Fitting a minibinder to a bacterial EIIB domain

How does a binder grip a surface where greasy methionine, phenylalanine and isoleucine side chains lie beside glycines that offer only backbone? That is the problem at this site on a bacterial phosphotransferase system EIIB component type 2/3 domain-containing protein.

Target sequence: MRIKSIMCCCGGGVGSSFIVQMNVESLLKKHGIEGVSVDHVSVSEISMHKVDLYVVGSDLAPFLKDKPRVVTLDNIMSMPELEEKPLAAFAAAEAE

Starting minibinder, 85 residues: GPKENPTPEEAAIQRDKLRKLIRELRRFVPPEAADEARAAVRRGDIDGVRRIAEQYRDNPSAVFILMFMVFLLTYYGPGDHLKEV

Structure prediction before any mutation:
Amino acid sequence: MRIKSIMCCCGGGVGSSFIVQMNVESLLKKHGIEGVSVDHVSVSEISMHKVDLYVVGSDLAPFLKDKPRVVTLDNIMSMPELEEKPLAAFAAAEAE
Amino acid sequence: GPKENPTPEEAAIQRDKLRKLIRELRRFVPPEAADEARAAVRRGDIDGVRRIAEQYRDNPSAVFILMFMVFLLTYYGPGDHLKEV
């Protein structure tokens, strides 16, 4: 399947959730990936949204057990993690 | 990750991210504090950005934004390309 929507969230609050969204958007632009909606929401709302991919701080994984595609970030300041994990999720979705 | 000098593409991404972070910071701090952060970024003054983060240590969103600015400045290093921020 093709990923068309991404929701970002981090337990550190609105500022850290924005950073995740900004970095995901930058990654998509770098790789020429278009047609993907990227947003961020609060921790209390993340499980209520239905999107194709969730990119979240790893402490939020328990709230998303029923979601089909979840990328967890152990360190939102890790550039290797931010680059590698979302791209792996795109590749995995393509193989479905 | 390892400390590297940015390529022209990476420098453009760094500038774009720093502009977005400064814009978002304005949601959480007074205009003059955001202007000081931008000025420090343009000078490559990492300690200046860190001091603003300490000033706003009771505002977690401002701290995360400012410390991510510090990270971007440290990881790629400062230089003349930041004068366009």
């Amino acid at each position: 399947m093709r990923i068309k929507s991404i929701m970002c969230c981090c337990g550190g609050g609105v500022g850290s959730s924005f950073i995740v969204q900004m970095n995901v958007e930058s990654l998509l632009k770098k790789h020429g990936i278009e047609g993907v909606s990227v947003d961020h929401v609060s921790v209390s709302e993340i499980s209520m949204h239905k999107v194709d991919l969730y990119v979240v701080g790893s402490d939020l994984a328990p709230f998303l057990k029923d979601k089909p595609r979840v990328v967890t970030l152990d360190n939102i300041m890790s550039m290797p993690e931010l680059e590698e994990k979302p791209l792996a999720a795109f590749a995995a979705a393509e193989a479905e | 990750g390892p400390k590297e000098n940015p390529t022209p593409e990476e420098a453009a991404i760094q500038r774009d991210k720093l502009r977005k972070l400064i814009r978002e910071l304005r949601r959480f701090v007074p205009p003059e504090a955001a202007d000081e952060a931008r000025a420090a970024v343009r000078r490559g003054d990492i300690d200046g950005v860190r001091r603003i983060a300490e000033q706003y240590r009771d505002n977690p969103s401002a701290v995360f934004i400012l410390m991510f600015m510090v990270f971007l400045l440290t990881y790629y290093g400062p230089g003349d390309h930041l004068k366009e921020v």

Every structure and binding effect here is computed rather than measured. The binder meets the target with its helices 1 and 4. Each round makes replacements in the current lead, the best binder so far, and is judged against it.

1. E9A/E24D changes binder helix 1, where Glu9 grazes the target's Lys30 and Glu24 rests on its Phe18. What happens to binding? Prediction: Decline. The drop is large, and the variant has no dependable placement on the target. Aspartate may be too short to reach target Phe18, though either replacement could be responsible.

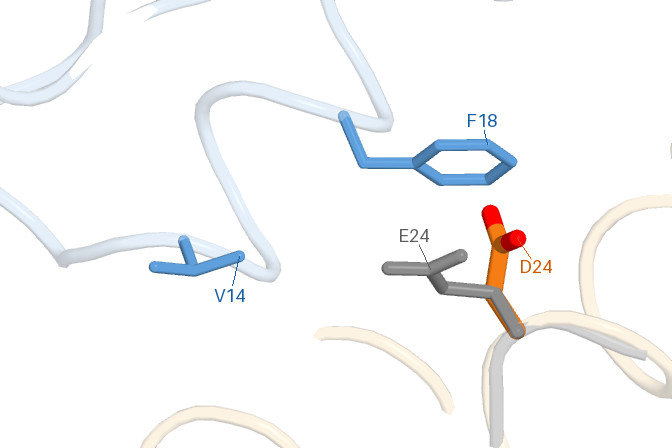
E24D overlaid on the lead's pose near target Val14 and Phe18, with the old side chain gray, the new one orange and target residues blue. Dashes in these pictures mark polar contacts in a single prediction; only those that persist from model to model count as bonds in the text.

2. F68I replaces a ring on binder helix 4 that lies against target Ile19, Met22, Asn23 and Met77. Is the effect on affinity enhancing, neutral or detrimental? Prediction: Strongly detrimental. No convincing bound arrangement emerges. Isoleucine is also hydrophobic, so this patch probably needs the reach and flat face of a ring.

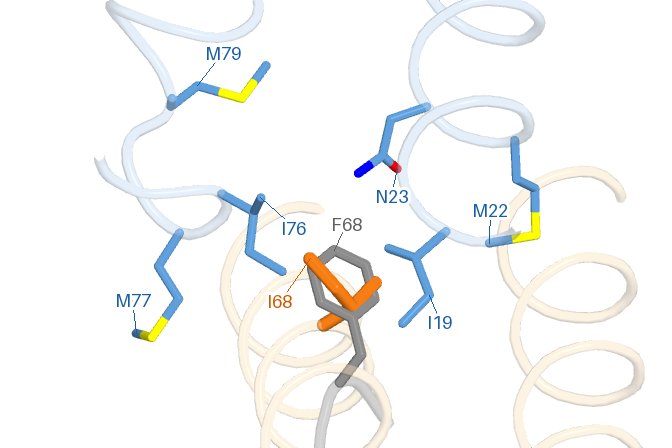
F68I among target Ile19, Met22, Asn23, Ile76, Met77 and Met79.

3. F64A removes a helix 4 ring that sits against target Gly12 and Ser16. If the budget covers only variants that improve binding, does this one qualify? Prediction: It qualifies; binding rises sharply, and this becomes the current lead. Ala64 only brushes target Gly15, Ser16 and Ile19. The ring may have crowded this glycine-rich stretch, whereas a methyl group would let the helix settle.

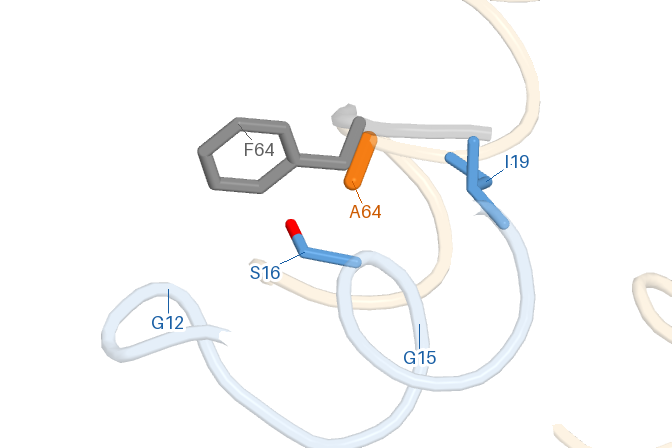
F64A beside target Gly12, Gly15, Ser16 and Ile19.

4. I13T/F28Y alters helix 1, where binder Ile13 skims the target's Ser26 and Lys30 and binder Phe28 leans on its Val14. Which word describes the binding consequence? Prediction: Improvement. Both replacements are carried forward. Thr13 lightly touches target Ser26, and Tyr28 just reaches target Val14 and Gly15. Polar groups may suit the rim of the interface, but these faint contacts do not explain the gain.

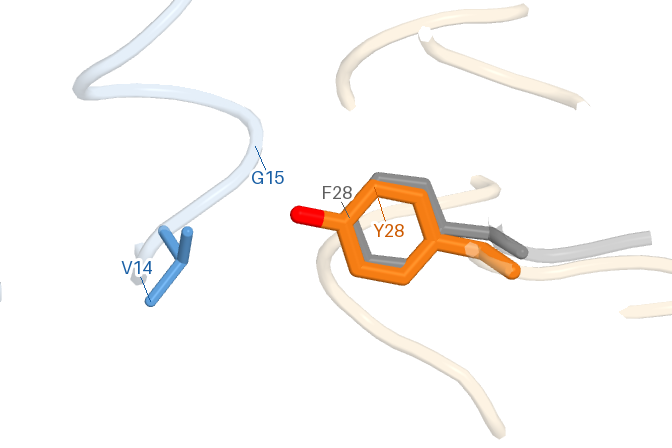
F28Y next to target Val14 and Gly15.

5. S61T/Y75L changes helix 4, where Ser61 hydrogen-bonds to the backbone of target Gly15 and Tyr75 covers target Met79. How should its effect on affinity be classified? Prediction: Detrimental. Thr61 only grazes target Val14 and Gly15, and Leu75 finds no lasting partner. Binder Ile65 and Phe68 lose their packing with target Gly15 and Asn23, respectively. These losses apparently outweigh a new salt bridge from binder Lys20 to target Glu25 and closer contact between binder Ala64 and target Gly15.

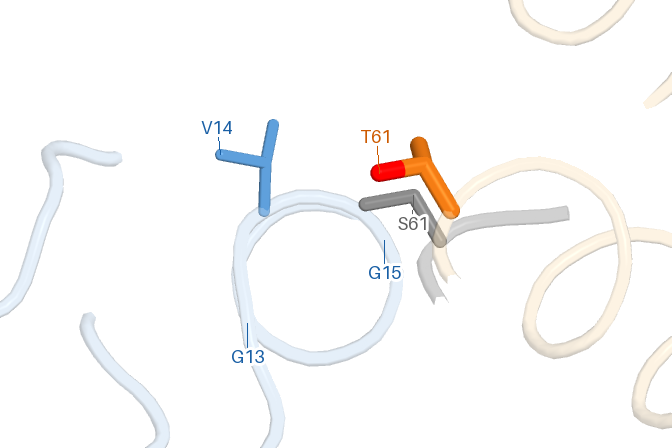
S61T beside target Gly13, Val14 and Gly15.

6. I65L moves the branch point of a helix 4 side chain resting on target Gly15. Does it earn a place in a budget reserved for better binders? Prediction: It doesn't; binding is about level, so Ile65 stays. Leu65 contacts target Gly15 and Ile19, while binder Leu21 slips off target Phe18. The gain and loss may cancel.

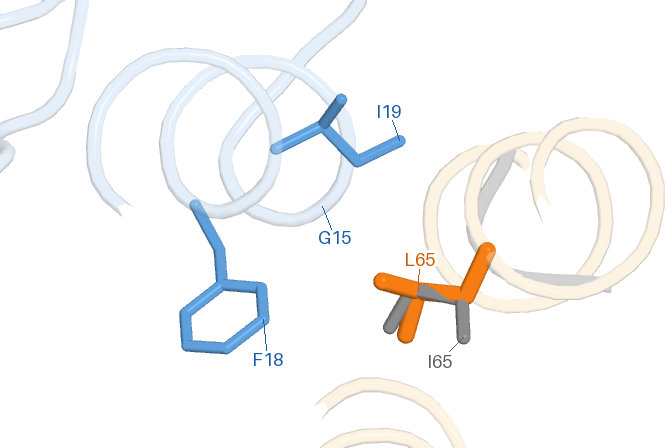
I65L with target Gly15, Phe18 and Ile19.

7. F68Y adds a hydroxyl to the helix 4 ring that meets target Ile19, Met22, Asn23 and Met77. What is the binding consequence? Prediction: None. The variant roughly matches the current lead, which keeps Phe68. Tyr68 retains the three hydrophobic partners and hydrogen-bonds to target Asn23. That bond may only repay the cost of taking the hydroxyl out of water.

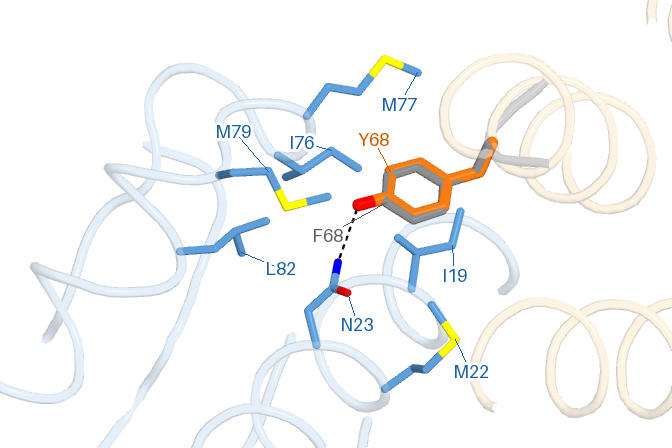
F68Y among target Ile19, Met22, Asn23, Met77, Met79 and Leu82.

8. K17A/K20L replaces two helix 1 lysines that lie against target Met22, with Lys17 also hydrogen-bonding to target Asn23. Enhancing, neutral or detrimental for affinity? Prediction: Detrimental, by a wide margin. The binder cannot be placed with confidence. Lysine offers a long nonpolar stem and a charged tip, a combination probably needed at one or both positions.

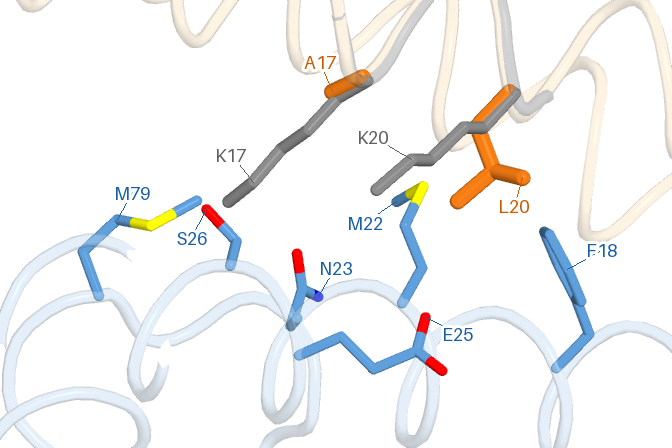
K17A/K20L superimposed on the lead's pose near target Phe18, Met22, Asn23 and Glu25.

9. S61D/F71V alters helix 4, where Ser61 bonds to the backbone of target Gly15 and Phe71 presses on target Met77 and Met79. With funds only for improved binding, does it qualify? Prediction: It does; binding goes up, and the current lead takes both replacements. Asp61 hydrogen-bonds to the backbone of target Val14 and Gly15 and nestles against the latter. Val71 barely reaches the methionines, but binder Phe68 gains target Met79 and Leu82, and binder Ile65 gains target Ile19. A carboxylate plausibly suits the free backbone NH groups at the start of the target's helix, while the smaller valine may let its neighbors move closer. Neither can be credited alone.

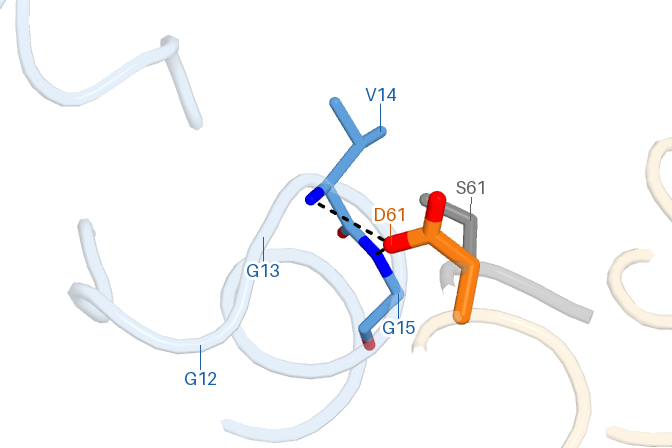
S61D beside target Gly12, Gly13, Val14 and Gly15.

10. Q14M changes a helix 1 glutamine that has no persistent contact with the target. What verdict sums up the effect on binding? Prediction: None. The two designs fare about equally, and binder Gln14 stays. Methionine finds no steady partner either, probably because this position lies outside the interface.

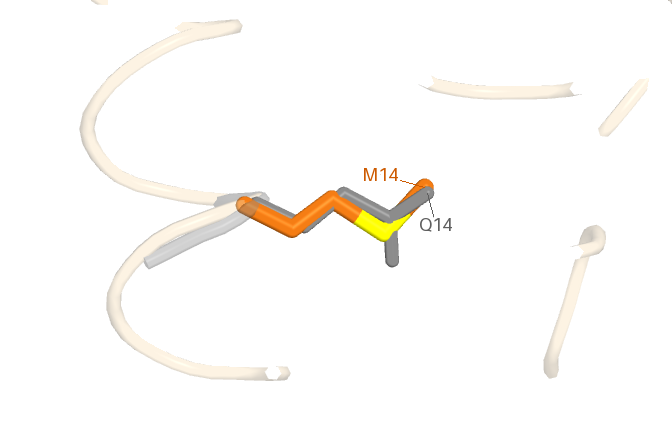
Q14M, with no target residue near enough to draw.

11. K20F/R27I removes two positive charges from helix 1, where Lys20 lies along target Met22 and Arg27 grazes target Val14. Does it enhance affinity, leave it alone or harm it? Prediction: It harms it severely. No reliable complex is found, so contacts cannot show why. Like round 8, this variant loses binder Lys20, which suggests that the lysine matters without isolating it.

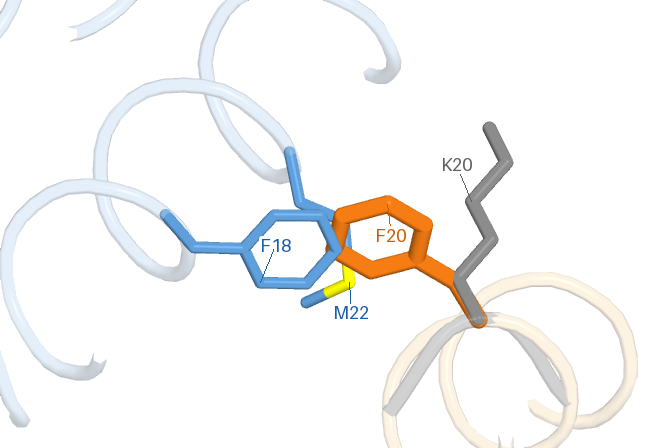
K20F overlaid on the lead's pose beside target Phe18 and Met22.

12. E24M/I65Y involves both helices: binder Glu24 rests on target Phe18, and binder Ile65 on target Gly15 and Ile19. Would a budget limited to stronger binders cover it? Prediction: It wouldn't; binding falls steeply. The bound position becomes uncertain. Tyrosine may be too bulky for its slot, and losing the glutamate could also contribute.

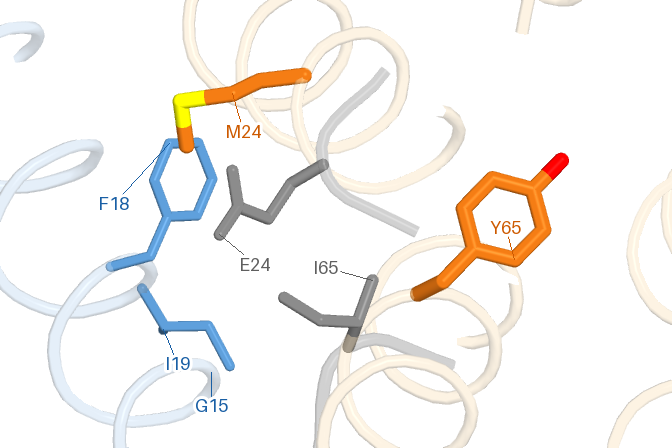
E24M/I65Y laid onto the lead's pose with target Gly15, Phe18 and Ile19.

13. K20M/R27A replaces helix 1's Lys20, which lies on target Met22, and Arg27, which skims target Val14. How does binding respond? Prediction: Decline. The loss is large, although Met20 contacts both target Phe18 and Met22. Ala27 has no steady partner, and binder Ile65 loses target Ile19. The added hydrophobic contact apparently cannot make up for the missing charges or the shifted packing.

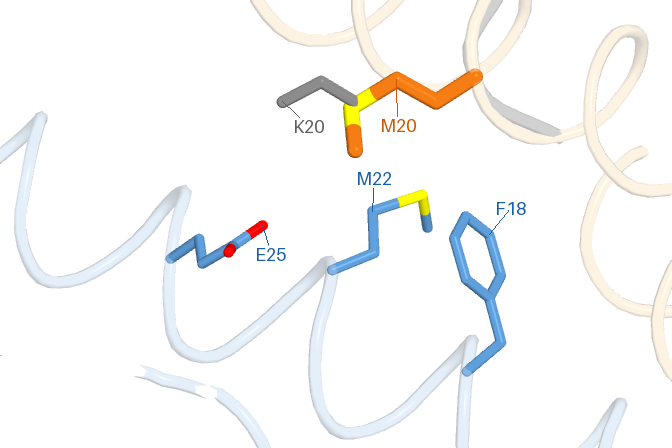
K20M near target Phe18, Met22 and Glu25.

14. E24F/F68Y changes helix 1's Glu24, which meets target Phe18, and helix 4's Phe68, which now spans target Ile19, Met22, Asn23, Met77, Met79 and Leu82. Is it enhancing, neutral or detrimental? Prediction: Highly detrimental. Phe24 reaches target Val14, Phe18 and His40. Tyr68 hydrogen-bonds to target Asn23 but gives up Leu82, and binder Ile65 loses target Ile19. F68Y is neutral in round 7, so suspicion falls on E24F, though the hydroxyl may fit the newer lead less well.

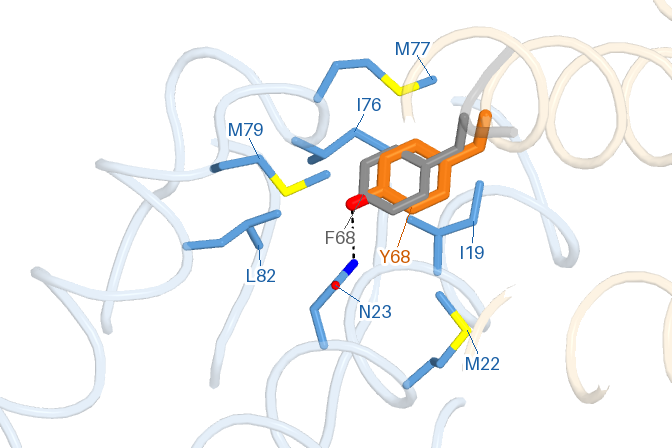
F68Y surrounded by target Ile19, Met22, Asn23, Met77, Met79 and Leu82.

15. I65Y alone replaces the helix 4 isoleucine seated on target Gly15 and Ile19. If only gains in binding are funded, does it qualify? Prediction: It doesn't; binding drops sharply. There is no trustworthy placement on the target. Since leucine is tolerated here, the ring is probably too large. This replacement would suffice to explain round 12, leaving the effect of E24M unknown.

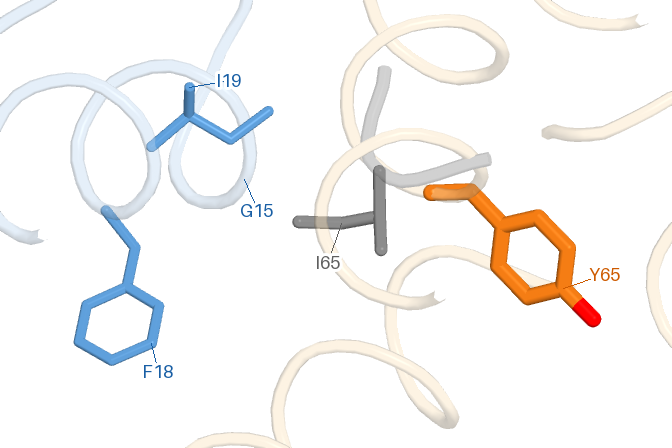
I65Y beside target Gly15, Phe18 and Ile19.

16. E24D/Y28F trims two helix 1 residues: Glu24, against target Phe18, and Tyr28, in light contact with target Val14 and Gly15. Which verdict gives the binding consequence? Prediction: Decline. The fall is large, and no clear binding mode remains. Earlier leads dock with Phe28, and round 1 shares E24D, so shortening the glutamate is the likelier cause.

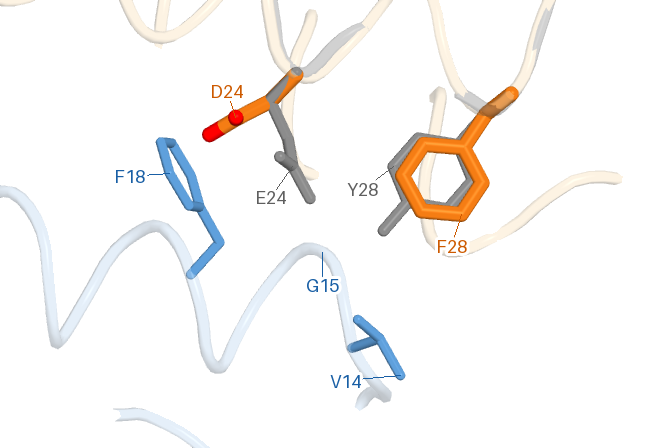
E24D/Y28F superimposed on the lead's pose near target Val14, Gly15 and Phe18.

The best design is the lead from round 9, carrying I13T/F28Y/S61D/F64A/F71V. It is predicted to bind far better than the start, and its interface is modelled with confidence.

Final sequence: GPKENPTPEEAATQRDKLRKLIRELRRYVPPEAADEARAAVRRGDIDGVRRIAEQYRDNPDAVAILMFMVVLLTYYGPGDHLKEV

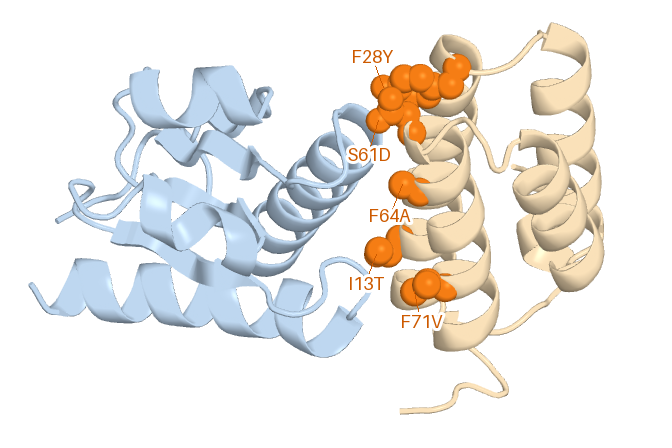
The final complex, with the target pale blue, the binder pale orange and side chains that differ from the start as orange spheres.

What does this target want from a binder? On binder helix 4, the predictions favor an aromatic ring at 68, where phenylalanine spreads over target Ile19, Met22, Asn23, Met77, Met79 and Leu82. They also favor a small residue at 64 and a medium aliphatic one at 65. Aspartate at 61, bonded to the backbone of target Val14 and Gly15, does well together with valine at 71, while binder Tyr75 covers target Met79.

On binder helix 1, they favor keeping Lys17, Lys20, Leu21 and Glu24 around target Phe18, Met22 and Asn23, although that evidence comes from contacts and paired replacements. Binder Thr13 and Tyr28 help as a pair at the rim. The predictions argue against a ring at 64 or 65 and isoleucine at 68. Less certainly, they argue against shortening binder Glu24 or trading the charged interface residues of helix 1 for hydrophobic ones, even where that adds contacts.